# Nanobody substitutions against a PqqD family protein

The target was a PqqD family protein from an unclassified Sphingobacterium.

Target sequence: MKIRSELTLRKIGDDYLIVEPDQGMVDFSRVFSLNHTAAYLFTQLQGKEFEMESAQMLLKERYGITEDVADRDSKTIIGLFRKENLLYP

Starting nanobody, numbered sequentially along the chain: QVQLAETGGGLVQPGGARTLSCAASESLESIYLMGWYRQAPGKPRELVAEINRDGSTRYGDSLKGRFTISRDNAANTVNLQMNNLAPEDTALYYCNAIKRGRFLSRGYWGQGTQVTVSS

Here is the predicted structure of the unmutated complex.
């Protein structure tokens, strides 16, 4: 899996807005923002070919959570990235 | 998914006032941020006003205190009071809502309502 390399994050309040380069601004028809946890995975995994286990390990190390919580949350976050077309096909 | 319906647009004389209303299909308590944007022909869409769930507000720089945003949680509406309207305020006005998820927040847009200030 690989996160689209052209996407950038801009911090707005406590959240991180996904910005596409062609507009320099968020596409107003499809506004997405990530919380700090999802943004952490985005920034750590972008530019890499990764597997689901990499996302799980990043959450475990960063937040000191149990393996079951890290597995569930990583699958949820990466599933959202796929659903919202943040990953290459 | 949140559906937004704008009302209150139309033709207005210069110096006039108008209130735009945006009805949400969900309780405003589940919506983190609501706001109004506008787009004039050939221009980018710009922030007019936004209001957080806690009631704090933010306004676009060019409005000079002429506009006031408010929320009515019981009616599930967000209202934009526009005063001292001028021809440069002519635009399509869009309602926007940000619904907060656990990891991702998603934005929704209305279809827009046209405000036209006669010259």
């Amino acid at each position: 899996m690989k996160i689209r390399s052209e996407l950038t994050l801009r911090k707005i309040g406590d959240d991180y807005l996904i910005v596409e380069p062609d507009q320099g601004m968020v596409d107003f028809s499809r506004v997405f923002s990530l919380n700090h946890t999802a943004a952490y995975l985005f920034t750590q995994l972008q530019g890499k070919e990764f597997e689901m286990e990499s996302a799980q390990m990043l959450l475990k190390e960063r937040y000191g959570i149990t393996e079951d919580v890290a597995d569930r949350d990583s699958k949820t976050i990466i599933g959202l990235f796929r659903k919202e077309n943040l990953l290459y096909p | 998914q949140v559906q937004l319906a704008e009302t209150g647009g139309g033709l207005v004389q210069p110096g006039g006032a108008r209130t735009l209303s945006c009805a949400a299909s969900e309780s405003l308590e589940s919506i983190y941020l609501m706001g109004w944007y506008r787009q004039a022909p050939g221009k980018p869409r710009e922030l007019v006003a936004e209001i957080n769930r806690d009631g704090s507000t933010r306004y676009g720089d060019s409005l000079k205190g002429r506009f006031t945003i408010s929320r009515d949680n019981a009616a599930n509406t967000v209202n934009l009071q526009m005063n001292n309207l001028a021809p440069e305020d002519t635009a399509l006005y869009y309602c926007n809502a940000i619904k907060r998820g656990r990891f991702l927040s998603r934005g929704y847009w209305g279809q827009g309502t046209q405000v036209t200030v006669s010259s």

All structures and binding effects described here were computed, and none was measured.

## 1. R53K and L104N

R53K in CDR2, together with L104N in CDR3, outperformed the starting nanobody in silico. The start had no reliable placement on the target, whereas this mutant docked with N104 against the target's F32 and L80. K53 made no lasting contact, which points toward N104, although neither substitution was tested alone. Both were carried into the running best.

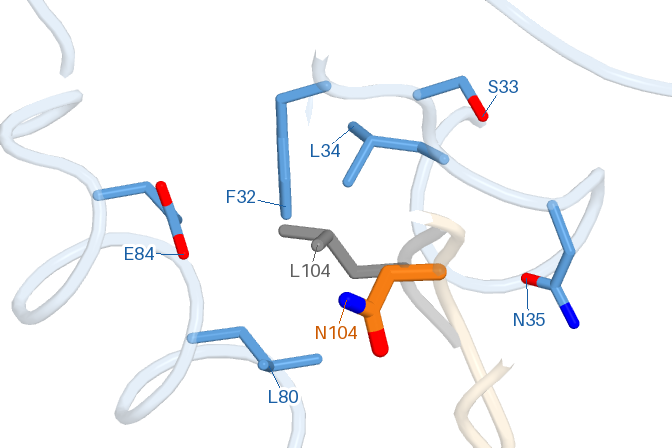
L104N beside target residues F32 and L80, with the old side chain in gray, the new one in orange and the target in blue. These views use one predicted model apiece and draw its polar contacts as dashes; the description keeps to bonds found in a majority of the models.

## 2. R100N and N104W

Computed binding went down with the CDR3 pair R100N and N104W. R100 had only grazed the target's D15, while N104 had rested on its F32 and L80. The mutant could not be placed reliably. Tryptophan may have been too large for that spot, but losing the arginine's charge could also have mattered.

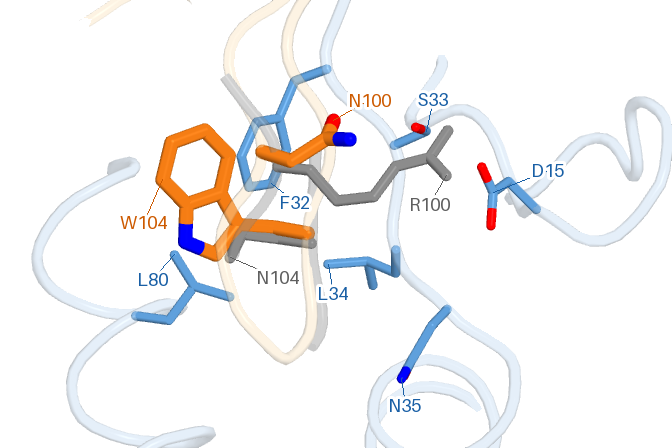
N104W and R100N, with target residues including D15, F32 and L80.

## 3. N104I and S105F

Combining N104I with S105F was computed to be strongly unfavorable, leaving no dependable docking arrangement. Before the change, N104 lay against target F32 and L80, and the backbone of S105 hydrogen-bonded to that of target S33. Isoleucine would seem a natural partner for those nonpolar residues, but its effect could not be separated from that of the bulky ring next door.

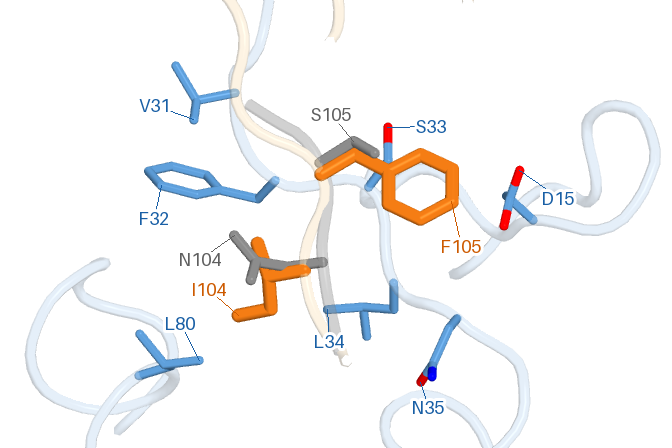
N104I and S105F near target residues F32, S33 and L80.

## 4. F103S and G107A

The modelled interface deteriorated sharply with F103S and G107A, and the binding mode became uncertain. F103 had made a backbone hydrogen bond with target N35 and nestled against N35 and the helical residues T37, D73, T76 and I77. G107 had paired with the backbone of target V31. Serine cannot cover the surface that a phenyl ring does, making it the likelier cause, though alanine may have contributed.

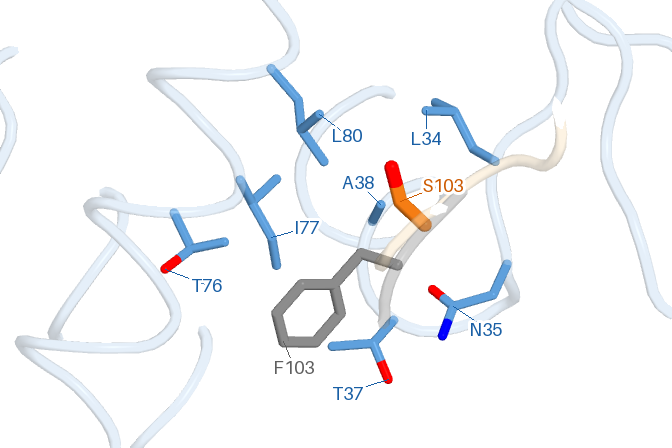
F103S laid onto the earlier design's pose, among target residues including N35, T37, T76 and I77.

## 5. R102Y and G107P

By the model, a mutant carrying R102Y and G107P was far less likely to bind. R102 had formed a salt bridge with target D73 and a backbone hydrogen bond to N35, while sitting near the like-charged R72. Tyrosine removed the charge, and proline removed a backbone NH where G107 had paired with target V31. Either could explain why no clear pose emerged.

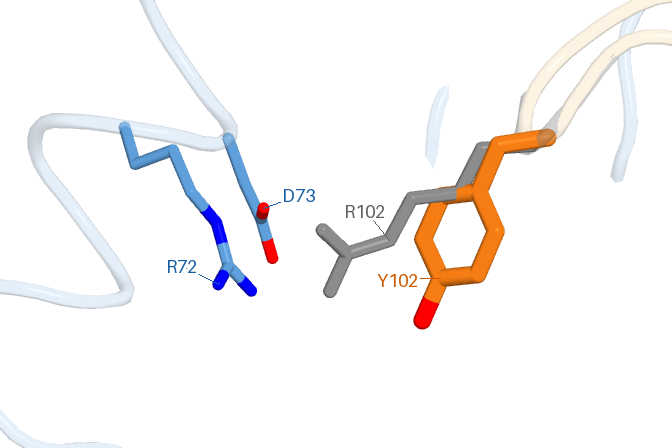
R102Y beside target residues R72 and D73.

## 6. S105Y

On its own, S105Y underperformed the running best in silico and did not settle into a reliable position. S105 had bonded to target S33 through the backbone, which tyrosine could do in principle. Its ring may have been hard to accommodate where the chains came so close, a reading that also fits the earlier S105F mutant.

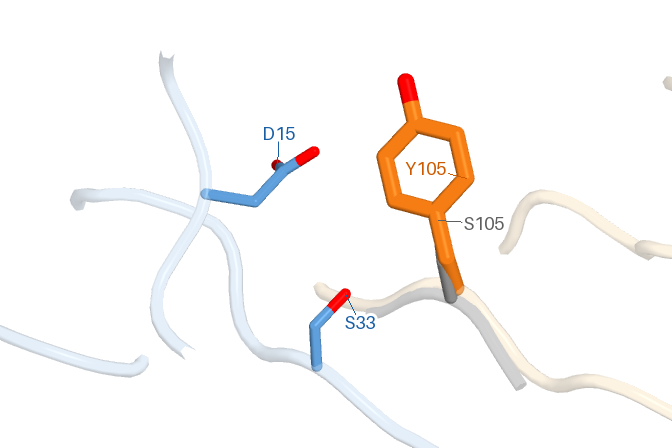
S105Y with target residues D15 and S33.

## 7. G107V

G107V was computed to be unfavorable. The glycine had hydrogen-bonded to the backbone of target V31, and with valine there was no trustworthy complex to inspect. Valine usually suits strand pairing, so the contacts did not explain this result.

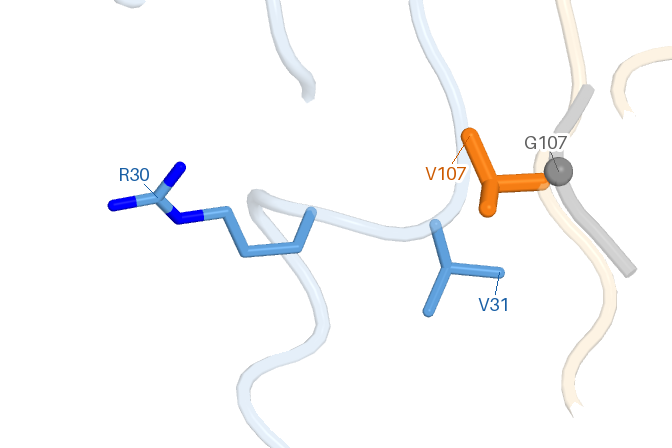
G107V near target residues R30 and V31.

## 8. R106I

Computed binding rose greatly with R106I in CDR3. The arginine had leaned on target F32 and formed a salt bridge with E84. Isoleucine gave up that bridge and lay against both R30 and F32. Nearby, binder S105 gained a further hydrogen bond with target S33, Y108 settled against R30, and framework residue W109 paired with the backbone of target S29.

A strand-favoring, nonpolar side chain probably helped CDR3 lie along the target's strand, and it also removed a positive charge near target R30. This mutant became the running best.

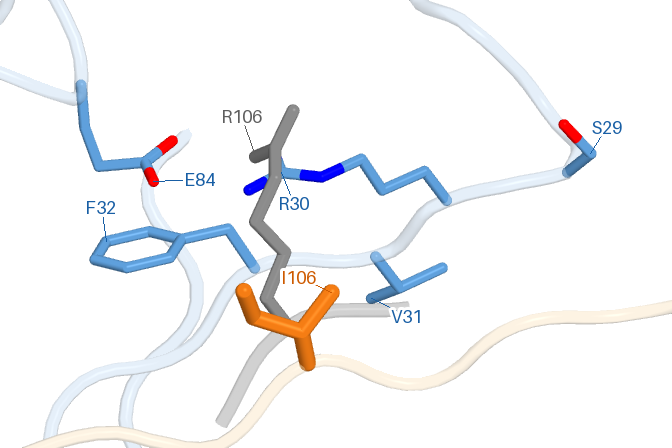
R106I with target residues S29, R30, V31, F32 and E84.

## 9. F103L and Y108N

The pair F103L and Y108N underperformed by a wide margin in silico, with no convincing placement. It removed both the ring of F103, which had sat against the target's helices, and the ring of Y108, which had rested on target R30. Leucine kept position 103 hydrophobic but was smaller and no longer flat. How much each loss mattered remained unresolved.

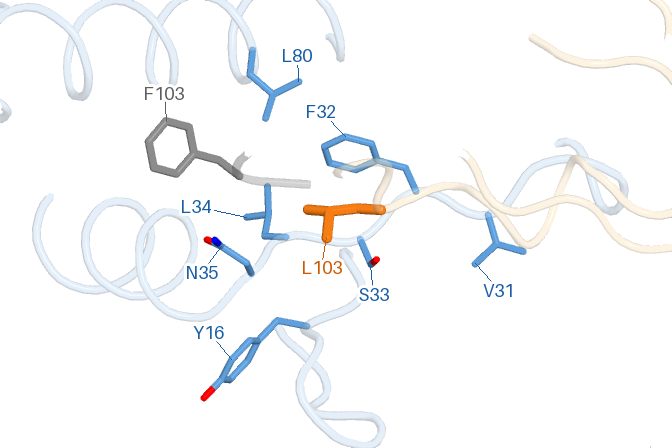
F103L laid onto the earlier design's pose, with target residues including L34, N35 and L80.

## 10. I106D

With I106D, the modelled interface deteriorated severely. Isoleucine had packed against target R30 and F32. Aspartate still touched F32 and even made a salt bridge with R30, but it sat close to the like-charged E84, and the extra bond between binder S105 and target S33 disappeared.

Arginine and aspartate had each found a salt bridge here, and both fared far worse than isoleucine. With opposite target charges flanking an aromatic residue, this site appeared to prefer a neutral, hydrophobic occupant.

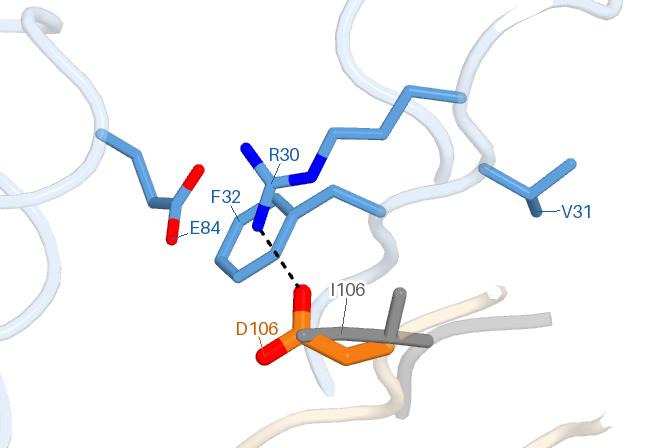
I106D among target residues R30, V31, F32 and E84.

## 11. R102G and Y108S

R102G with Y108S made binding much less likely, by the model. Glycine could not reproduce the salt bridge from R102 to target D73, and serine offered little to replace the Y108 ring on target R30. The pose was no longer well defined, and neither substitution could be singled out.

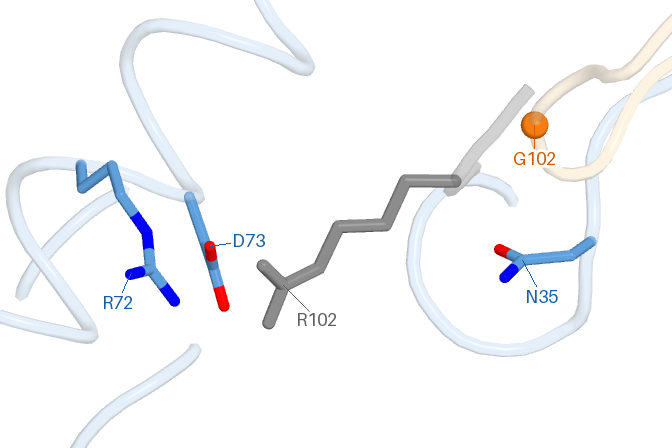
R102G laid onto the earlier design's pose, near target residues N35, R72 and D73.

## 12. N52D and G107Q

The modelled interface improved with N52D in CDR2 and G107Q in CDR3. Position 52 had no persistent target contact before or after, and Q107 kept the backbone pairing with target V31 that glycine had made. These contacts did not account for the gain or show which substitution supplied it. They did show that position 107 could accept a side chain, at least with I106 present. Both substitutions joined the running best.

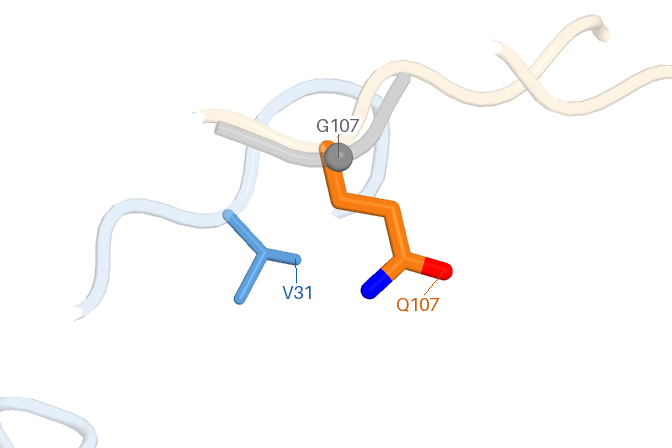
G107Q beside target residue V31.

## 13. R102E and F103I

Computed binding fell steeply for R102E plus F103I, and the model found no secure pose. Glutamate reversed the charge that had paired with target D73. Isoleucine replaced the flat ring lying against target T37, T76 and I77 with a smaller, branched group. Both were plausible liabilities, and this mutant alone could not distinguish them.

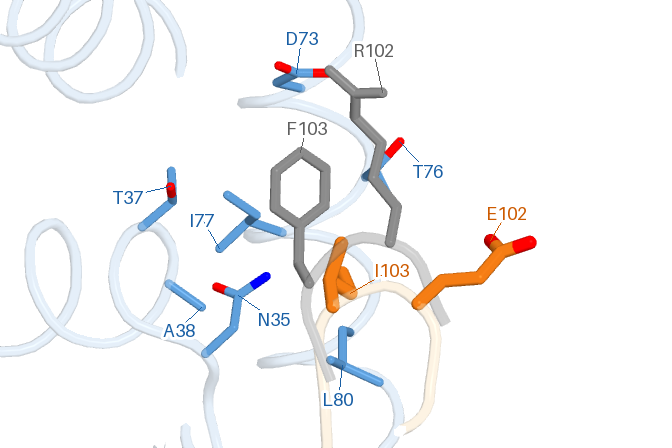
F103I and R102E, with target residues including N35, T37, D73, T76 and I77.

## 14. E29S

E29S in the binder's CDR1 left computed binding essentially unchanged. Neither glutamate nor serine made sustained contact with the target, consistent with a position outside the interface. The substitution was not kept.

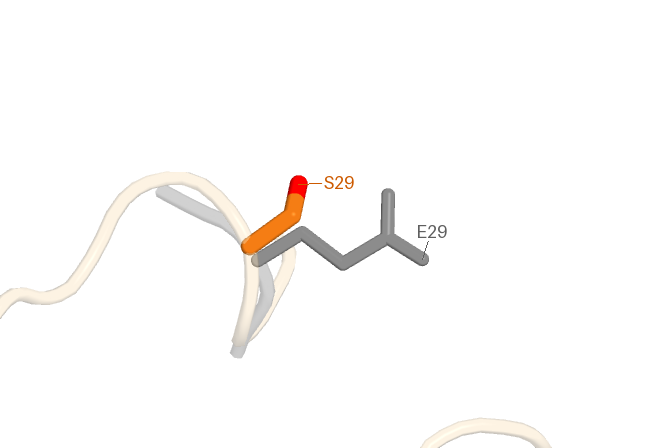
E29S, with no target residue close enough to be drawn.

## 15. F103V and N104Y

Together, F103V and N104Y were computed to be highly unfavorable, and docking became unreliable. Valine shrank the side chain that had met the target's helices, while tyrosine enlarged the one that had touched target F32 and L80. A ring at 104 evidently did not make up for losing the one at 103, and it may have added crowding of its own.

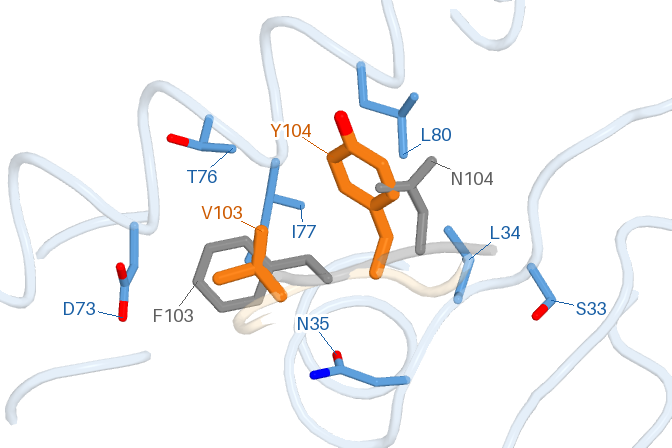
F103V and N104Y near target residues including N35, T76, I77 and L80.

## 16. R102E and Q107S

R102E with Q107S performed about as well as the running best in silico. E102 lost the salt bridge and now faced a like charge in target D73, but it kept the backbone hydrogen bond to N35 and no longer had arginine's repulsion with R72. S107 preserved the pairing with target V31.

The salt bridge therefore seemed dispensable, perhaps because the neighboring target charges offset each other. That made F103I the likelier cause of the drop in mutant 13. The running best stayed as it was.

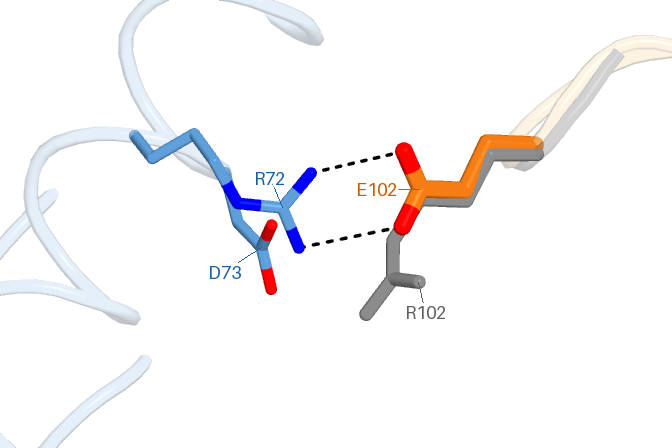
R102E beside target residues R72 and D73.

## 17. F103K

F103K alone made the nanobody far less likely to bind, by the model, and left it without a credible pose. Phenylalanine had packed against target N35, T37, D73, T76 and I77. Lysine might have reached D73, but a flexible, charged chain is a poor replacement for a broad nonpolar ring. Loss of that ring would also fit the serine, leucine, isoleucine and valine mutants, although each carried a second substitution.

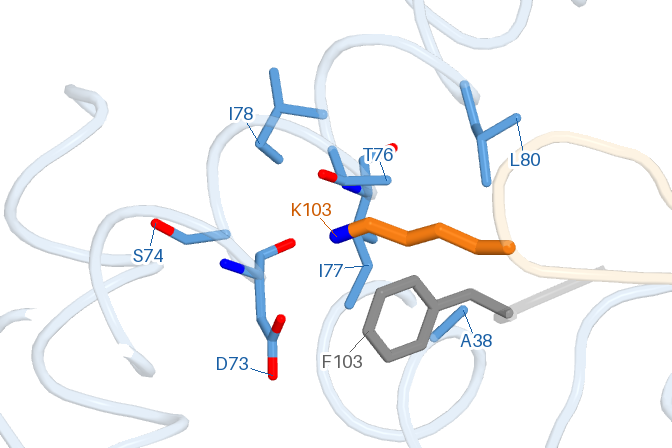
F103K laid onto the earlier design's pose, among target residues including D73, T76, I77 and L80.

## The best design and what the predictions favor

Mutant 12 was the best overall, carrying N52D, R53K, L104N, R106I and G107Q. It far outperformed the start in silico, with a moderately confident predicted interface.

Final sequence: QVQLAETGGGLVQPGGARTLSCAASESLESIYLMGWYRQAPGKPRELVAEIDKDGSTRYGDSLKGRFTISRDNAANTVNLQMNNLAPEDTALYYCNAIKRGRFNSIQYWGQGTQVTVSS

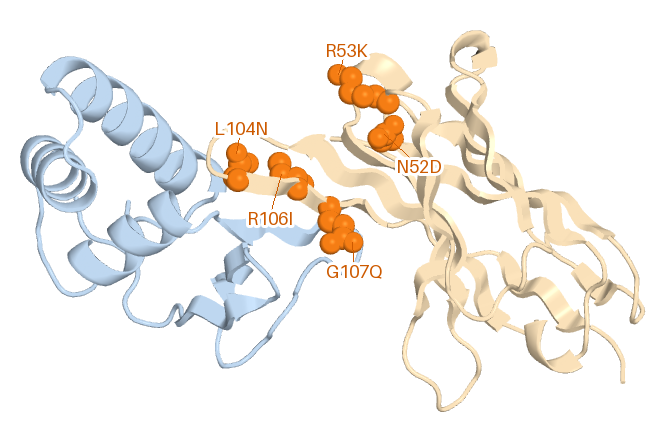
The final complex, with the target in pale blue, the binder in pale orange and the side chains that differ from the start as orange spheres.

The predictions favored a CDR3 running along the target's strand, with binder positions 103, 105, 107 and 109 pairing through the backbone with target N35, S33, V31 and S29, respectively. Binder I106 and Y108 packed against target R30, which also hydrogen-bonded to framework residue Q1.

The clearest side-chain preferences were phenylalanine at 103, against the target's helices, and hydrophobic isoleucine at 106. The model also favored a small serine at 105. Asparagine at 104, against target F32 and L80, and tyrosine at 108 looked worth keeping, though they were only tested in paired substitutions. Position 102 tolerated arginine or glutamate, and 107 accepted glycine, glutamine or serine.

The predictions argued against replacing the ring at 103, putting a charge at 106, adding an aromatic at 105, or using valine and probably proline at 107. Salt bridges were a poor guide to computed binding, which appeared to depend more on backbone pairing and well-fitted nonpolar side chains.